The target was a C-type lysozyme inhibitor domain-containing protein from Alphaproteobacteria. Its binding site lay mostly on β-strands, offering a stretch of backbone for pairing and a hydrophobic patch bordered by polar and charged side chains.

Target sequence: MRFTLTALTCLALALPVNAETTVNLSLGAVDSIETMTYTCDAAAPLRVQYVNAGENALALTNINGTPRIFVNVVSGSGARYVSGADTLSTKGTTALLENQMDETKVLCEQSSDMLQE

Starting design, an 82-residue minibinder: SLDFSISLGNEEAEGEKLSSEMIEEIRKVLEKAGASKSEIDNVMRYLRALADFGGKVKQLDDNTFRLLMKGMPSITMRVRAQ

Modelled complex:
């Protein structure tokens, strides 16, 4: 117990109360969750978690140190997910990560770590 | 059934390494709640993969687990009885 709140230190220390904001996305019942690791051309490996919950399909990943949520959109082939200027397109064992702002494309292939078993 | 929520904003807090013992405890929670065999199999496969990648878990209550992987959005899994 122990804590009393004696946080009234000097105002010179600037006591901002940071009200940290989180966005919680409640999906309800989930049909499946999967983790996929990709080896990418001239880039760090890409790890993606795919979550399917009814009509909601998401791809969760990290882009350049930032956690990102990609949302599935209509696609003629495979699956397509978008987050900001980034598009993640998957088909079979291939993933393509594109950025519309700088027109970069990173081609990735699923890691063959299942062959180690 | 399993309810998932996904969080951004706050980075990883502390979690504990996702051990074999914790994965088995989660299996027991799923079984007690009446989860189907396919749900249990999917969650177990996911948790083993998460552990292989160095994932962590924080148990929030008897039926709620926050799943953490460095740099990824956090996932909170809530197990509800049928």
């Amino acid at each position: 117990m122990r804590f009393t709140l004696t946080a009234l230190t000097c105002l010179a220390l600037a006591l901002p109360v940071n009200a940290e904001t989180t966005v919680n996305l409640s999906l309800g019942a989930v049909d499946s969750i999967e983790t996929m690791t990709y080896t990418c051309d001239a880039a760090a490996p890409l790890r993606v978690q795919y979550v399917n919950a009814g009509e909601n399909a998401l791809a969760l990943t990290n882009i350049n140190g930032t956690p990102r949520i990609f949302v599935n959109v209509v696609s003629g082939s495979g699956a397509r997910y978008v987050s900001g200027a980034d598009t993640l397109s998957t088909k079979g064992t291939t993933a393509l990560l594109e950025n519309q702002m700088d027109e970069t494309k990173v081609l990735c292939e699923q890691s063959s770590d299942m062959l180690q078993e | 059934s399993l309810d998932f929520s996904i969080s951004l904003g706050n980075e990883e807090a502390e979690g504990e390494k996702l051990s074999s013992e914790m994965i088995e405890e989660i299996r027991k929670v799923l079984e007690k709640a009446g989860a189907s065999k396919s749900e249990i199999d999917n969650v177990m496969r996911y948790l083993r993969a998460l552990a292989d990648f160095g994932g962590k878990v924080k148990q929030l209550d008897d039926n709620t687990f926050r799943l953490l992987m460095k740099g990824m959005p956090s996932i909170t899994m809530r197990v509800r009885a049928q």

All structures were computed, and every effect on binding was a prediction from the modelled interface rather than a measurement. At the outset, the binder's first strand paired with target Leu25, Leu27 and Gly28, while its second helix, a later loop and its fourth strand met the neighbouring surface. Each design was made from the incumbent, the best binder up to that point.

The first change was Arg45Lys, in the second helix, where arginine formed a salt bridge with target Glu34. As far as predicted binding went, it was neutral, and the incumbent stayed. Lysine kept the positive charge but found no lasting partner, suggesting that this salt bridge contributed little.

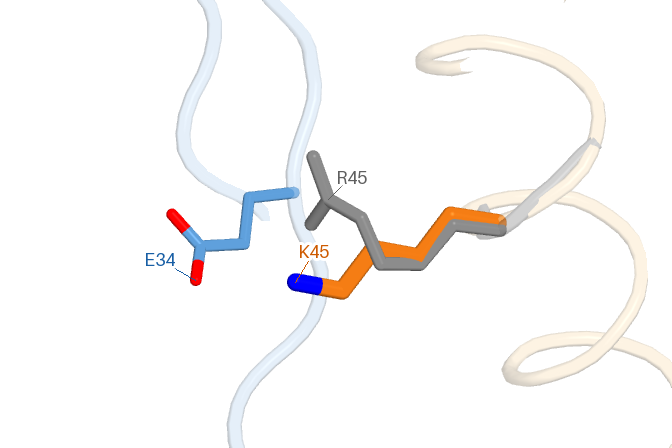
Arg45Lys beside target Glu34, with the old side chain in gray, the new one in orange and the target in blue. Dashes in these pictures mark polar contacts in a single prediction; only those that persist from model to model count as bonds in the text.

Phe4Pro replaced a first-strand residue that paired its backbone with target Leu27 and Gly28 and rested against Val30 and Ile33. It weakened predicted binding and was dropped. The variant could not be placed reliably on the target. Proline lacks an amide hydrogen and restricts the backbone, so it probably disrupted the strand pairing.

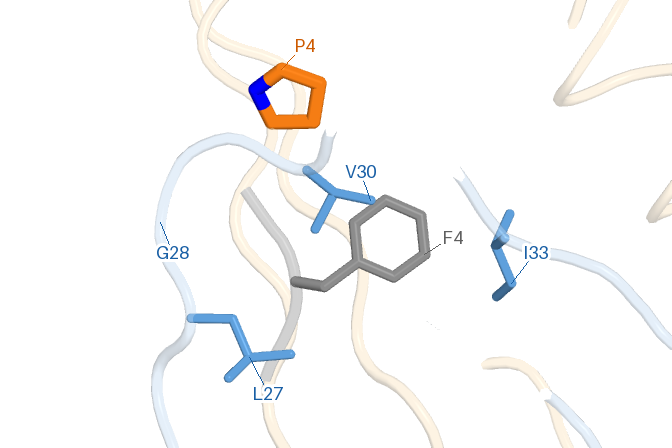
Phe4Pro laid onto the earlier design's pose, with target Leu27, Gly28, Val30 and Ile33.

Ile6Trp altered the same strand, where isoleucine paired with target Leu25 and nestled against Leu27, Leu60 and Ile69. This change within the binding region was predicted to disfavor binding and was set aside. No dependable binding arrangement emerged. The indole was plausibly too bulky for the hydrophobic space that isoleucine had occupied.

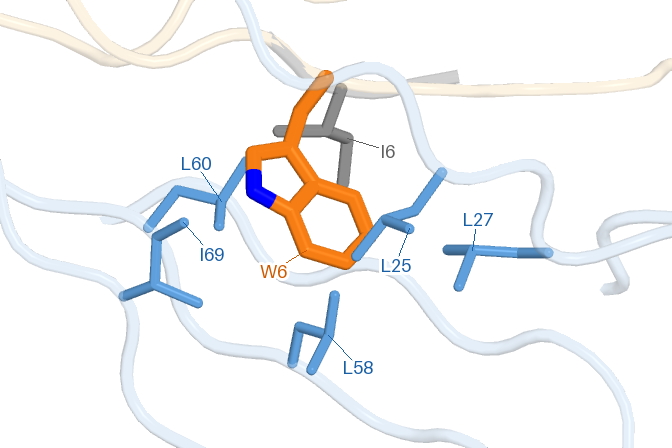
Ile6Trp among target Leu25, Leu27, Leu58, Leu60 and Ile69.

Pro73Trp changed a loop residue lying against target Leu60 and Pro67. Following the change, modelled binding was essentially unaltered, so proline stayed. Tryptophan kept both contacts, reached target Arg68 and Ile69, and hydrogen-bonded to the Arg68 backbone. Binder Tyr46 shifted from packing against target Gln49 to Thr35, and binder Asp52 met target Met114. The broader contact brought no evident benefit.

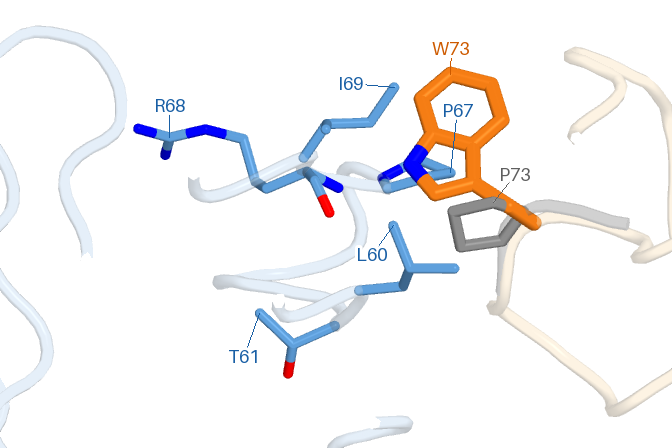
Pro73Trp with target Leu60, Thr61, Pro67, Arg68 and Ile69.

Met69Asp put an acid in that loop, where methionine leaned on target Arg47. Variant and incumbent were predicted to bind about equally, and the incumbent was retained. Aspartate made a salt bridge with target Arg47 and a hydrogen bond to Gln49, but binder Tyr46 lost its own hold on Gln49. The gains and losses may have cancelled.

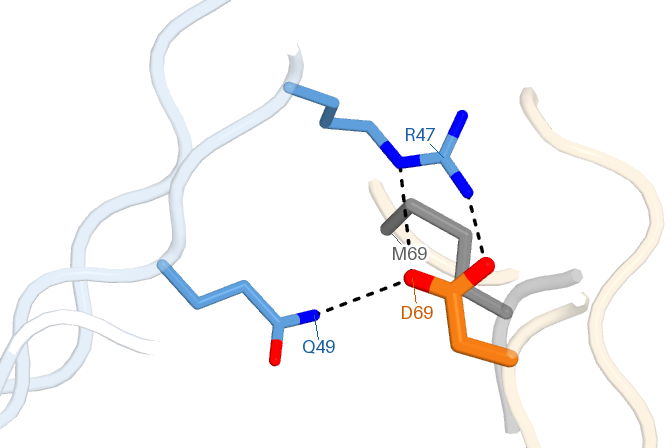
Met69Asp beside target Arg47 and Gln49.

Leu8Tyr enlarged a first-strand side chain that touched target Pro67 and Ile69. For predicted binding it was detrimental, and it was not kept. Tyrosine preserved those contacts, paired with target Val23 and hydrogen-bonded to the Pro67 backbone. The contacts did not explain the decline, though a large ring with a polar tip may have suited this patch less well than an aliphatic group.

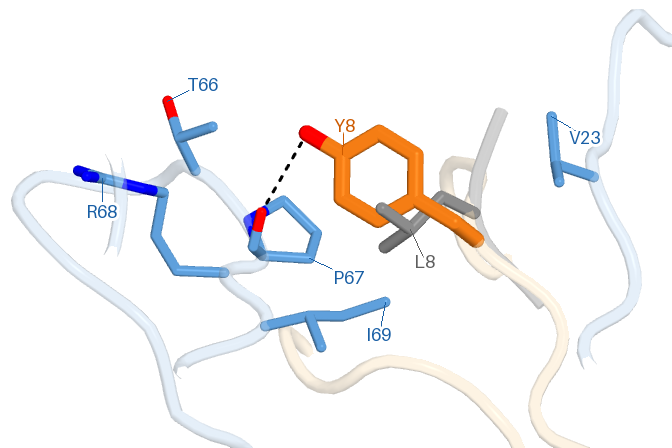
Leu8Tyr with target Val23, Thr66, Pro67, Arg68 and Ile69.

Ile6Leu + Met72Arg + Ile75Gly came next. Binder Ile6 sat against target Leu27, Leu60 and Ile69, binder Met72 against target Gln49 and Thr61, and binder Ile75, in the fourth strand, against target Leu60. The combination greatly weakened predicted binding and was discarded. Its placement on the target was uncertain. Reshaping one hydrophobic side chain, charging another and removing a third probably undermined the packing around target Leu60, but no single change could be blamed.

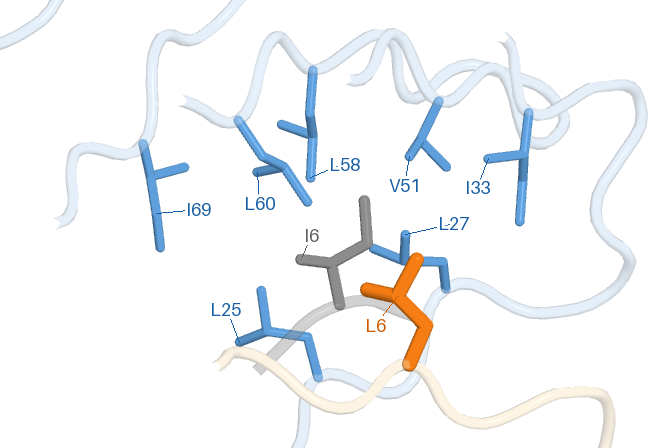
Ile6Leu among target Leu25, Leu27, Ile33, Val51, Leu58, Leu60 and Ile69.

Phe53His exchanged a second-helix ring that lay against target Thr35 and Arg47. This change was predicted to favor binding strongly, and the design became the incumbent. Histidine hydrogen-bonded to target Thr37 and the Thr35 backbone, and contacted both residues along with Met36 and Met114. A ring able to form hydrogen bonds likely suited this threonine-bearing surface better than a nonpolar one. Elsewhere, binder Leu8 gained contact with target Val23, while binder Asn42 let go of target Ser32 and Ile33.

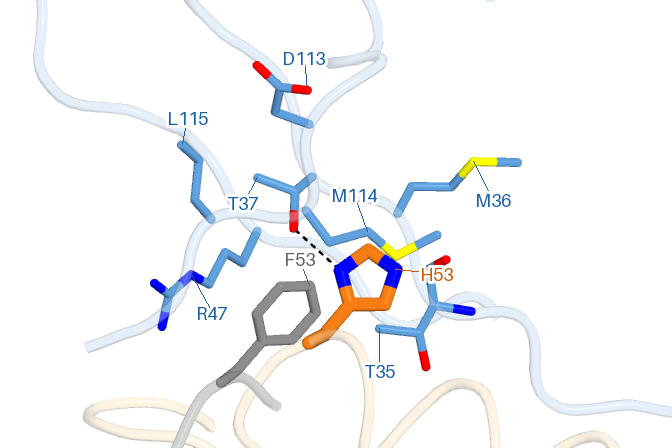
Phe53His with target Thr35, Met36, Thr37, Arg47 and Met114.

Asn42Leu replaced a second-helix residue that by then only grazed target Asp31. Following the change, predicted binding was enhanced, and it was carried forward with His53. Leucine settled against target Val30 and Asp31. It probably supplied useful nonpolar packing where the amide no longer had a steady hydrogen-bond partner on the target.

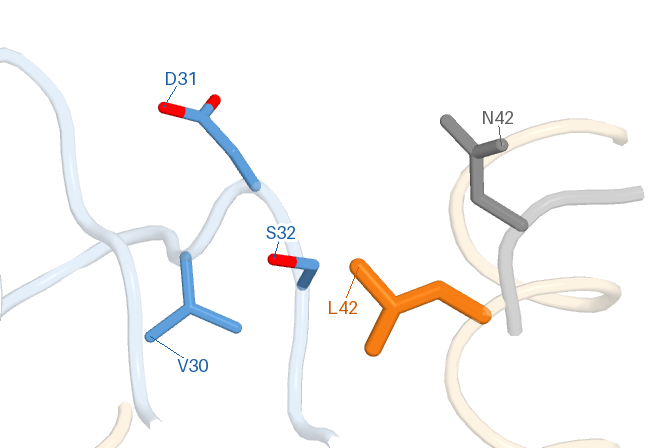
Asn42Leu beside target Val30, Asp31 and Ser32.

Asp41Glu lengthened the adjacent helix residue, which had no persistent contact with the target. The variant was expected to bind about as well as the incumbent and was not adopted. Glutamate likewise made no lasting contact, consistent with a position outside the interface.

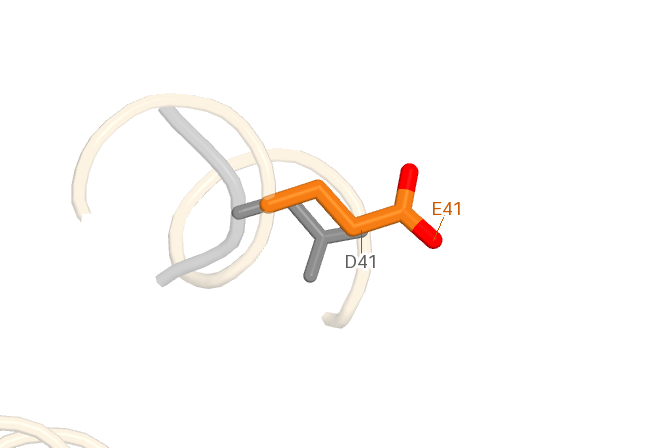
Asp41Glu, with no target residue near enough to be drawn.

Leu50Val shortened a second-helix side chain that just brushed target Gln49. In terms of modelled binding it was neutral, and leucine remained. Valine brushed the same residue, so leucine's extra length apparently added little to the interface.

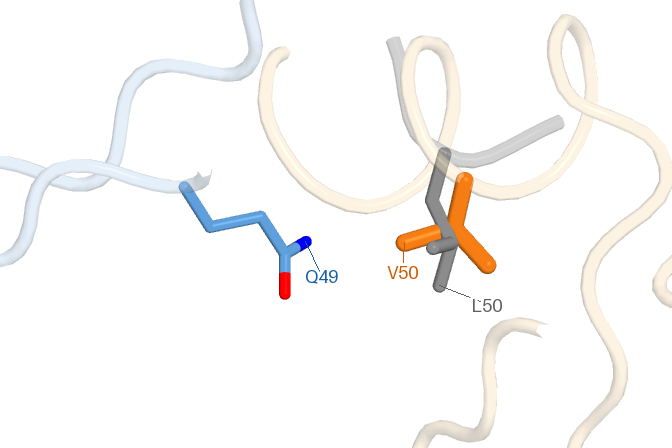
Leu50Val near target Gln49.

Leu2Pro + Glu14Ala + Pro73Asn involved three separate places. Binder Leu2 lightly touched target Gly28 and Ala29, binder Glu14 had no steady target partner, and binder Pro73 rested on target Leu60 and Pro67. The set had no appreciable effect on predicted binding and was left behind. Pro2 behaved like leucine, Ala14 stayed unengaged, and Asn73 only skimmed the target. New hydrogen bonds from binder Ser7 and Leu8 to target Asn24 and Thr22, respectively, may have offset the looser loop packing.

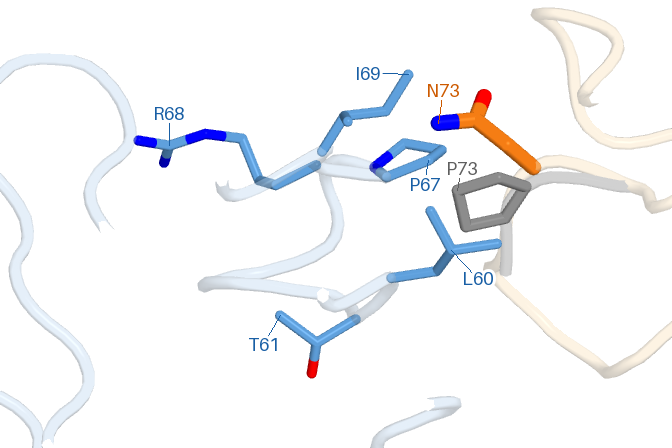
Pro73Asn with target Leu60, Thr61, Pro67, Arg68 and Ile69.

Phe4His + Ser5Lys + Leu8Met all fell in the first strand. Binder Phe4 covered target Val30 and Ile33, binder Ser5 grazed target Asn24 through Leu27, and binder Leu8 met target Val23, Pro67 and Ile69. Together the changes were predicted to disfavor binding strongly and were rejected. Backbone pairing survived and Lys5 lay against target Asn24 and Ser26, but His4 lost packing with target Ile33, Met8 with target Val23, and binder Leu42 with target Val30. Thinner hydrophobic coverage was a likely cause, although the individual effects were not separated.

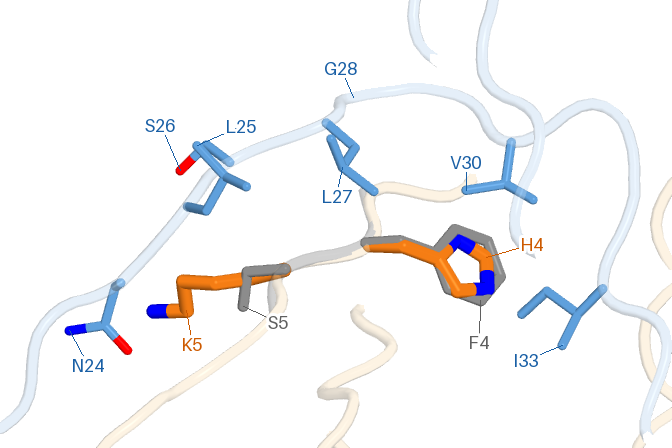
Phe4His + Ser5Lys with target Asn24 through Gly28, Val30 and Ile33.

Met69Asp was tried again, now that methionine contacted target Thr35, Arg47 and Gln49. After the change, computed binding was about the same, and methionine was kept. Aspartate again formed a salt bridge with target Arg47, while binder Leu42 gained packing with target Ile33 and binder His53 lost it with target Thr35. The charge pair seemed only to compensate for what it replaced.

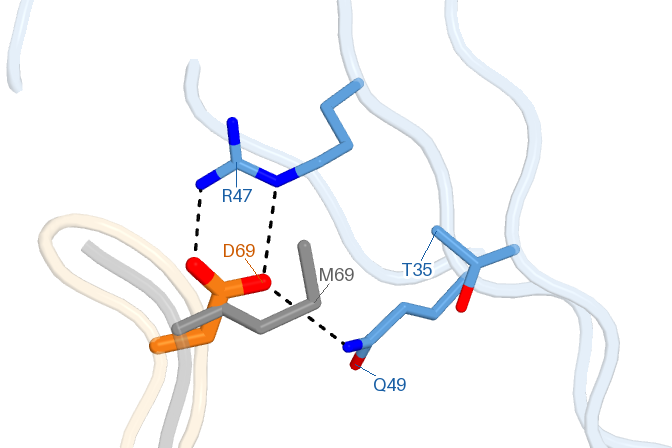
Met69Asp beside target Thr35, Arg47 and Gln49.

Asp3Thr + Phe4Gln + Ser5Gln replaced the ring lying over target Val30 and Ile33, along with two neighbours that made only glancing target contacts. Against the incumbent, the variant was predicted to bind far more weakly, and it was dropped. No trustworthy complex was obtained. Loss of the hydrophobic ring was a plausible reason, but the flanking changes could have contributed.

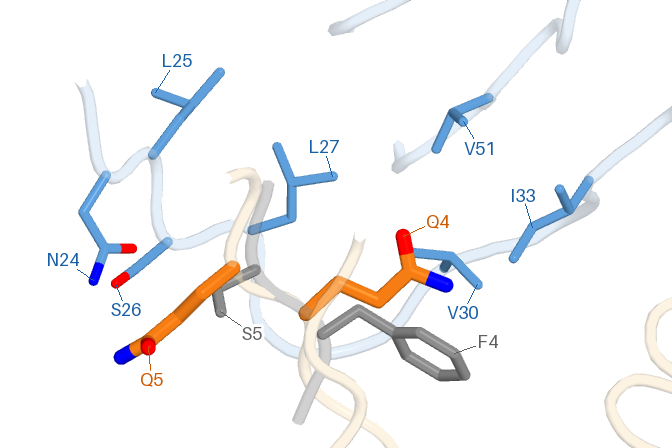
Phe4Gln + Ser5Gln laid onto the earlier design's pose, with target Asn24 through Leu27, Val30, Ile33 and Val51.

Leu8Ile + Asp52Lys + Leu68Phe followed. Binder Leu8 paired with target Val23 and lay against Val23, Pro67 and Ile69, whereas binder Asp52 in the second helix and Leu68 in the third strand had no stable target contacts. For predicted binding the combination was beneficial, and all three changes entered the incumbent. Ile8 kept leucine's contacts and added backbone hydrogen bonding with target Thr22, Lys52 hydrogen-bonded to the backbone of target Asp113, and Phe68 remained unengaged. Longer strand pairing and the new lysine bond may both have helped, but the credit could not be divided.

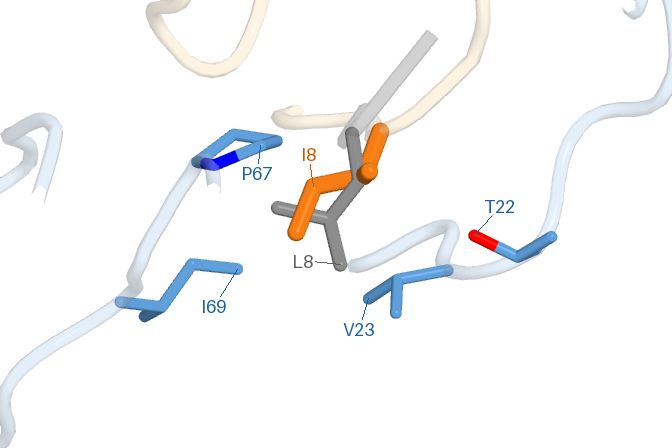
Leu8Ile with target Thr22, Val23, Pro67 and Ile69.

Phe4Thr put a small, strand-friendly residue in place of the ring covering target Val30 and Ile33. It sharply weakened modelled binding, and phenylalanine stayed. Threonine still paired with target Leu27 and Gly28 but lost both side-chain contacts, and new contacts between binder Leu2 and target Val30 did not make up the difference. This single change suggested that position 4 needed hydrophobic packing as well as backbone pairing.

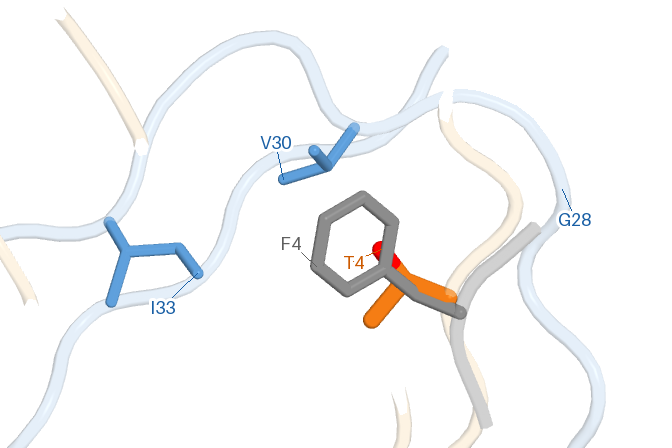
Phe4Thr beside target Gly28, Val30 and Ile33.

Ala13Leu enlarged a loop residue with no sustained target contact. It had a neutral influence on predicted binding and was not taken up. Leucine found no steady partner either, so the added hydrophobic surface apparently went unused.

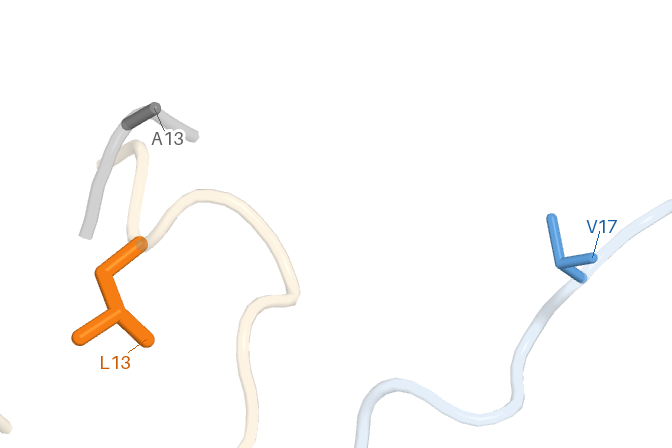
Ala13Leu near target Val17.

Leu50Tyr introduced a ring where leucine had only faint contact with target Gln49. Following the change, predicted binding was greatly reduced, and the incumbent stood. Tyrosine pressed against target Gln49 and binder Tyr46 gained a hydrogen bond to it, but binder Ile75 lost contact with target Ile33. Since the smaller valine had been tolerated, the extra bulk probably disturbed nearby hydrophobic packing.

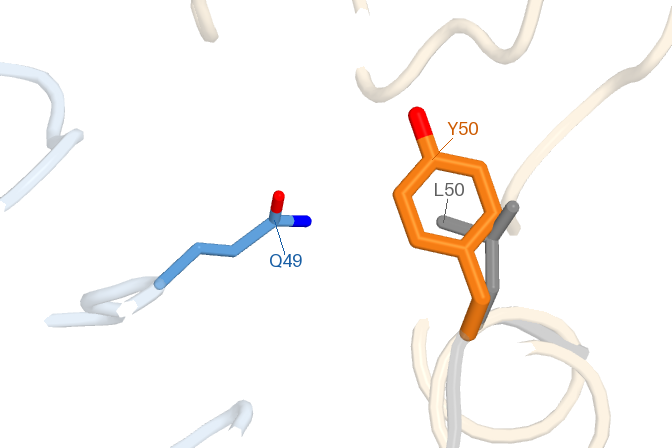
Leu50Tyr beside target Gln49.

The best design overall carried Leu8Ile + Asn42Leu + Asp52Lys + Phe53His + Leu68Phe. It was predicted to bind far better than the starting design, and its interface was modelled with confidence.

Final sequence: SLDFSISIGNEEAEGEKLSSEMIEEIRKVLEKAGASKSEIDLVMRYLRALAKHGGKVKQLDDNTFRLFMKGMPSITMRVRAQ

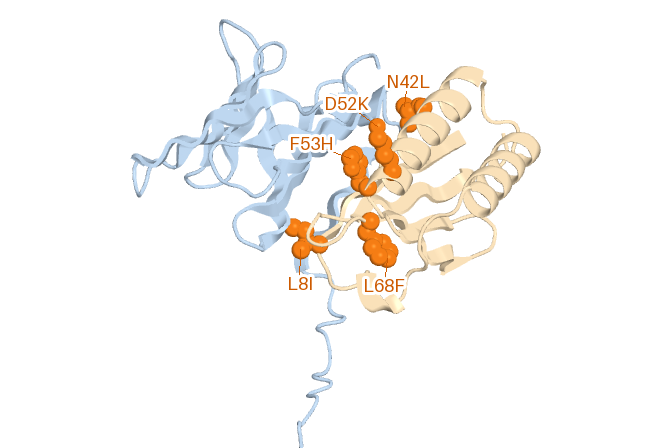
The whole final complex, with the target in pale blue, the binder in pale orange and the side chains that differ from the start as orange spheres.

Taken together, the predictions favored a binder strand paired along target Thr22 to Gly28 and carrying well-fitted hydrophobic side chains: Phe4 over target Val30 and Ile33, Ile6 against target Leu27, Leu60 and Ile69, and isoleucine or leucine at position 8 against target Val23, Pro67 and Ile69. Binder Met72 and Ile75 extended this packing, though neither was changed alone. On the helix, the predictions favored leucine at 42, near target Val30, and histidine at 53. In the final complex His53 lay against target Arg47 without its earlier hydrogen bonds, so the reason for its advantage remained tentative. Binder Ile8, Lys52 and Phe68 were supported only as a group.

The predictions disfavored proline or a small polar residue at binder position 4, large aromatics at 6, 8 and 50, and combinations that stripped hydrophobic side chains from the interface. They were largely indifferent to salt bridges at 45 and 69, to the side chains tried at 73, and to the changes at 13, 14 and 41. Added contacts alone were a poor guide, and the designs predicted to bind better all preserved both the strand pairing and the hydrophobic packing beside it.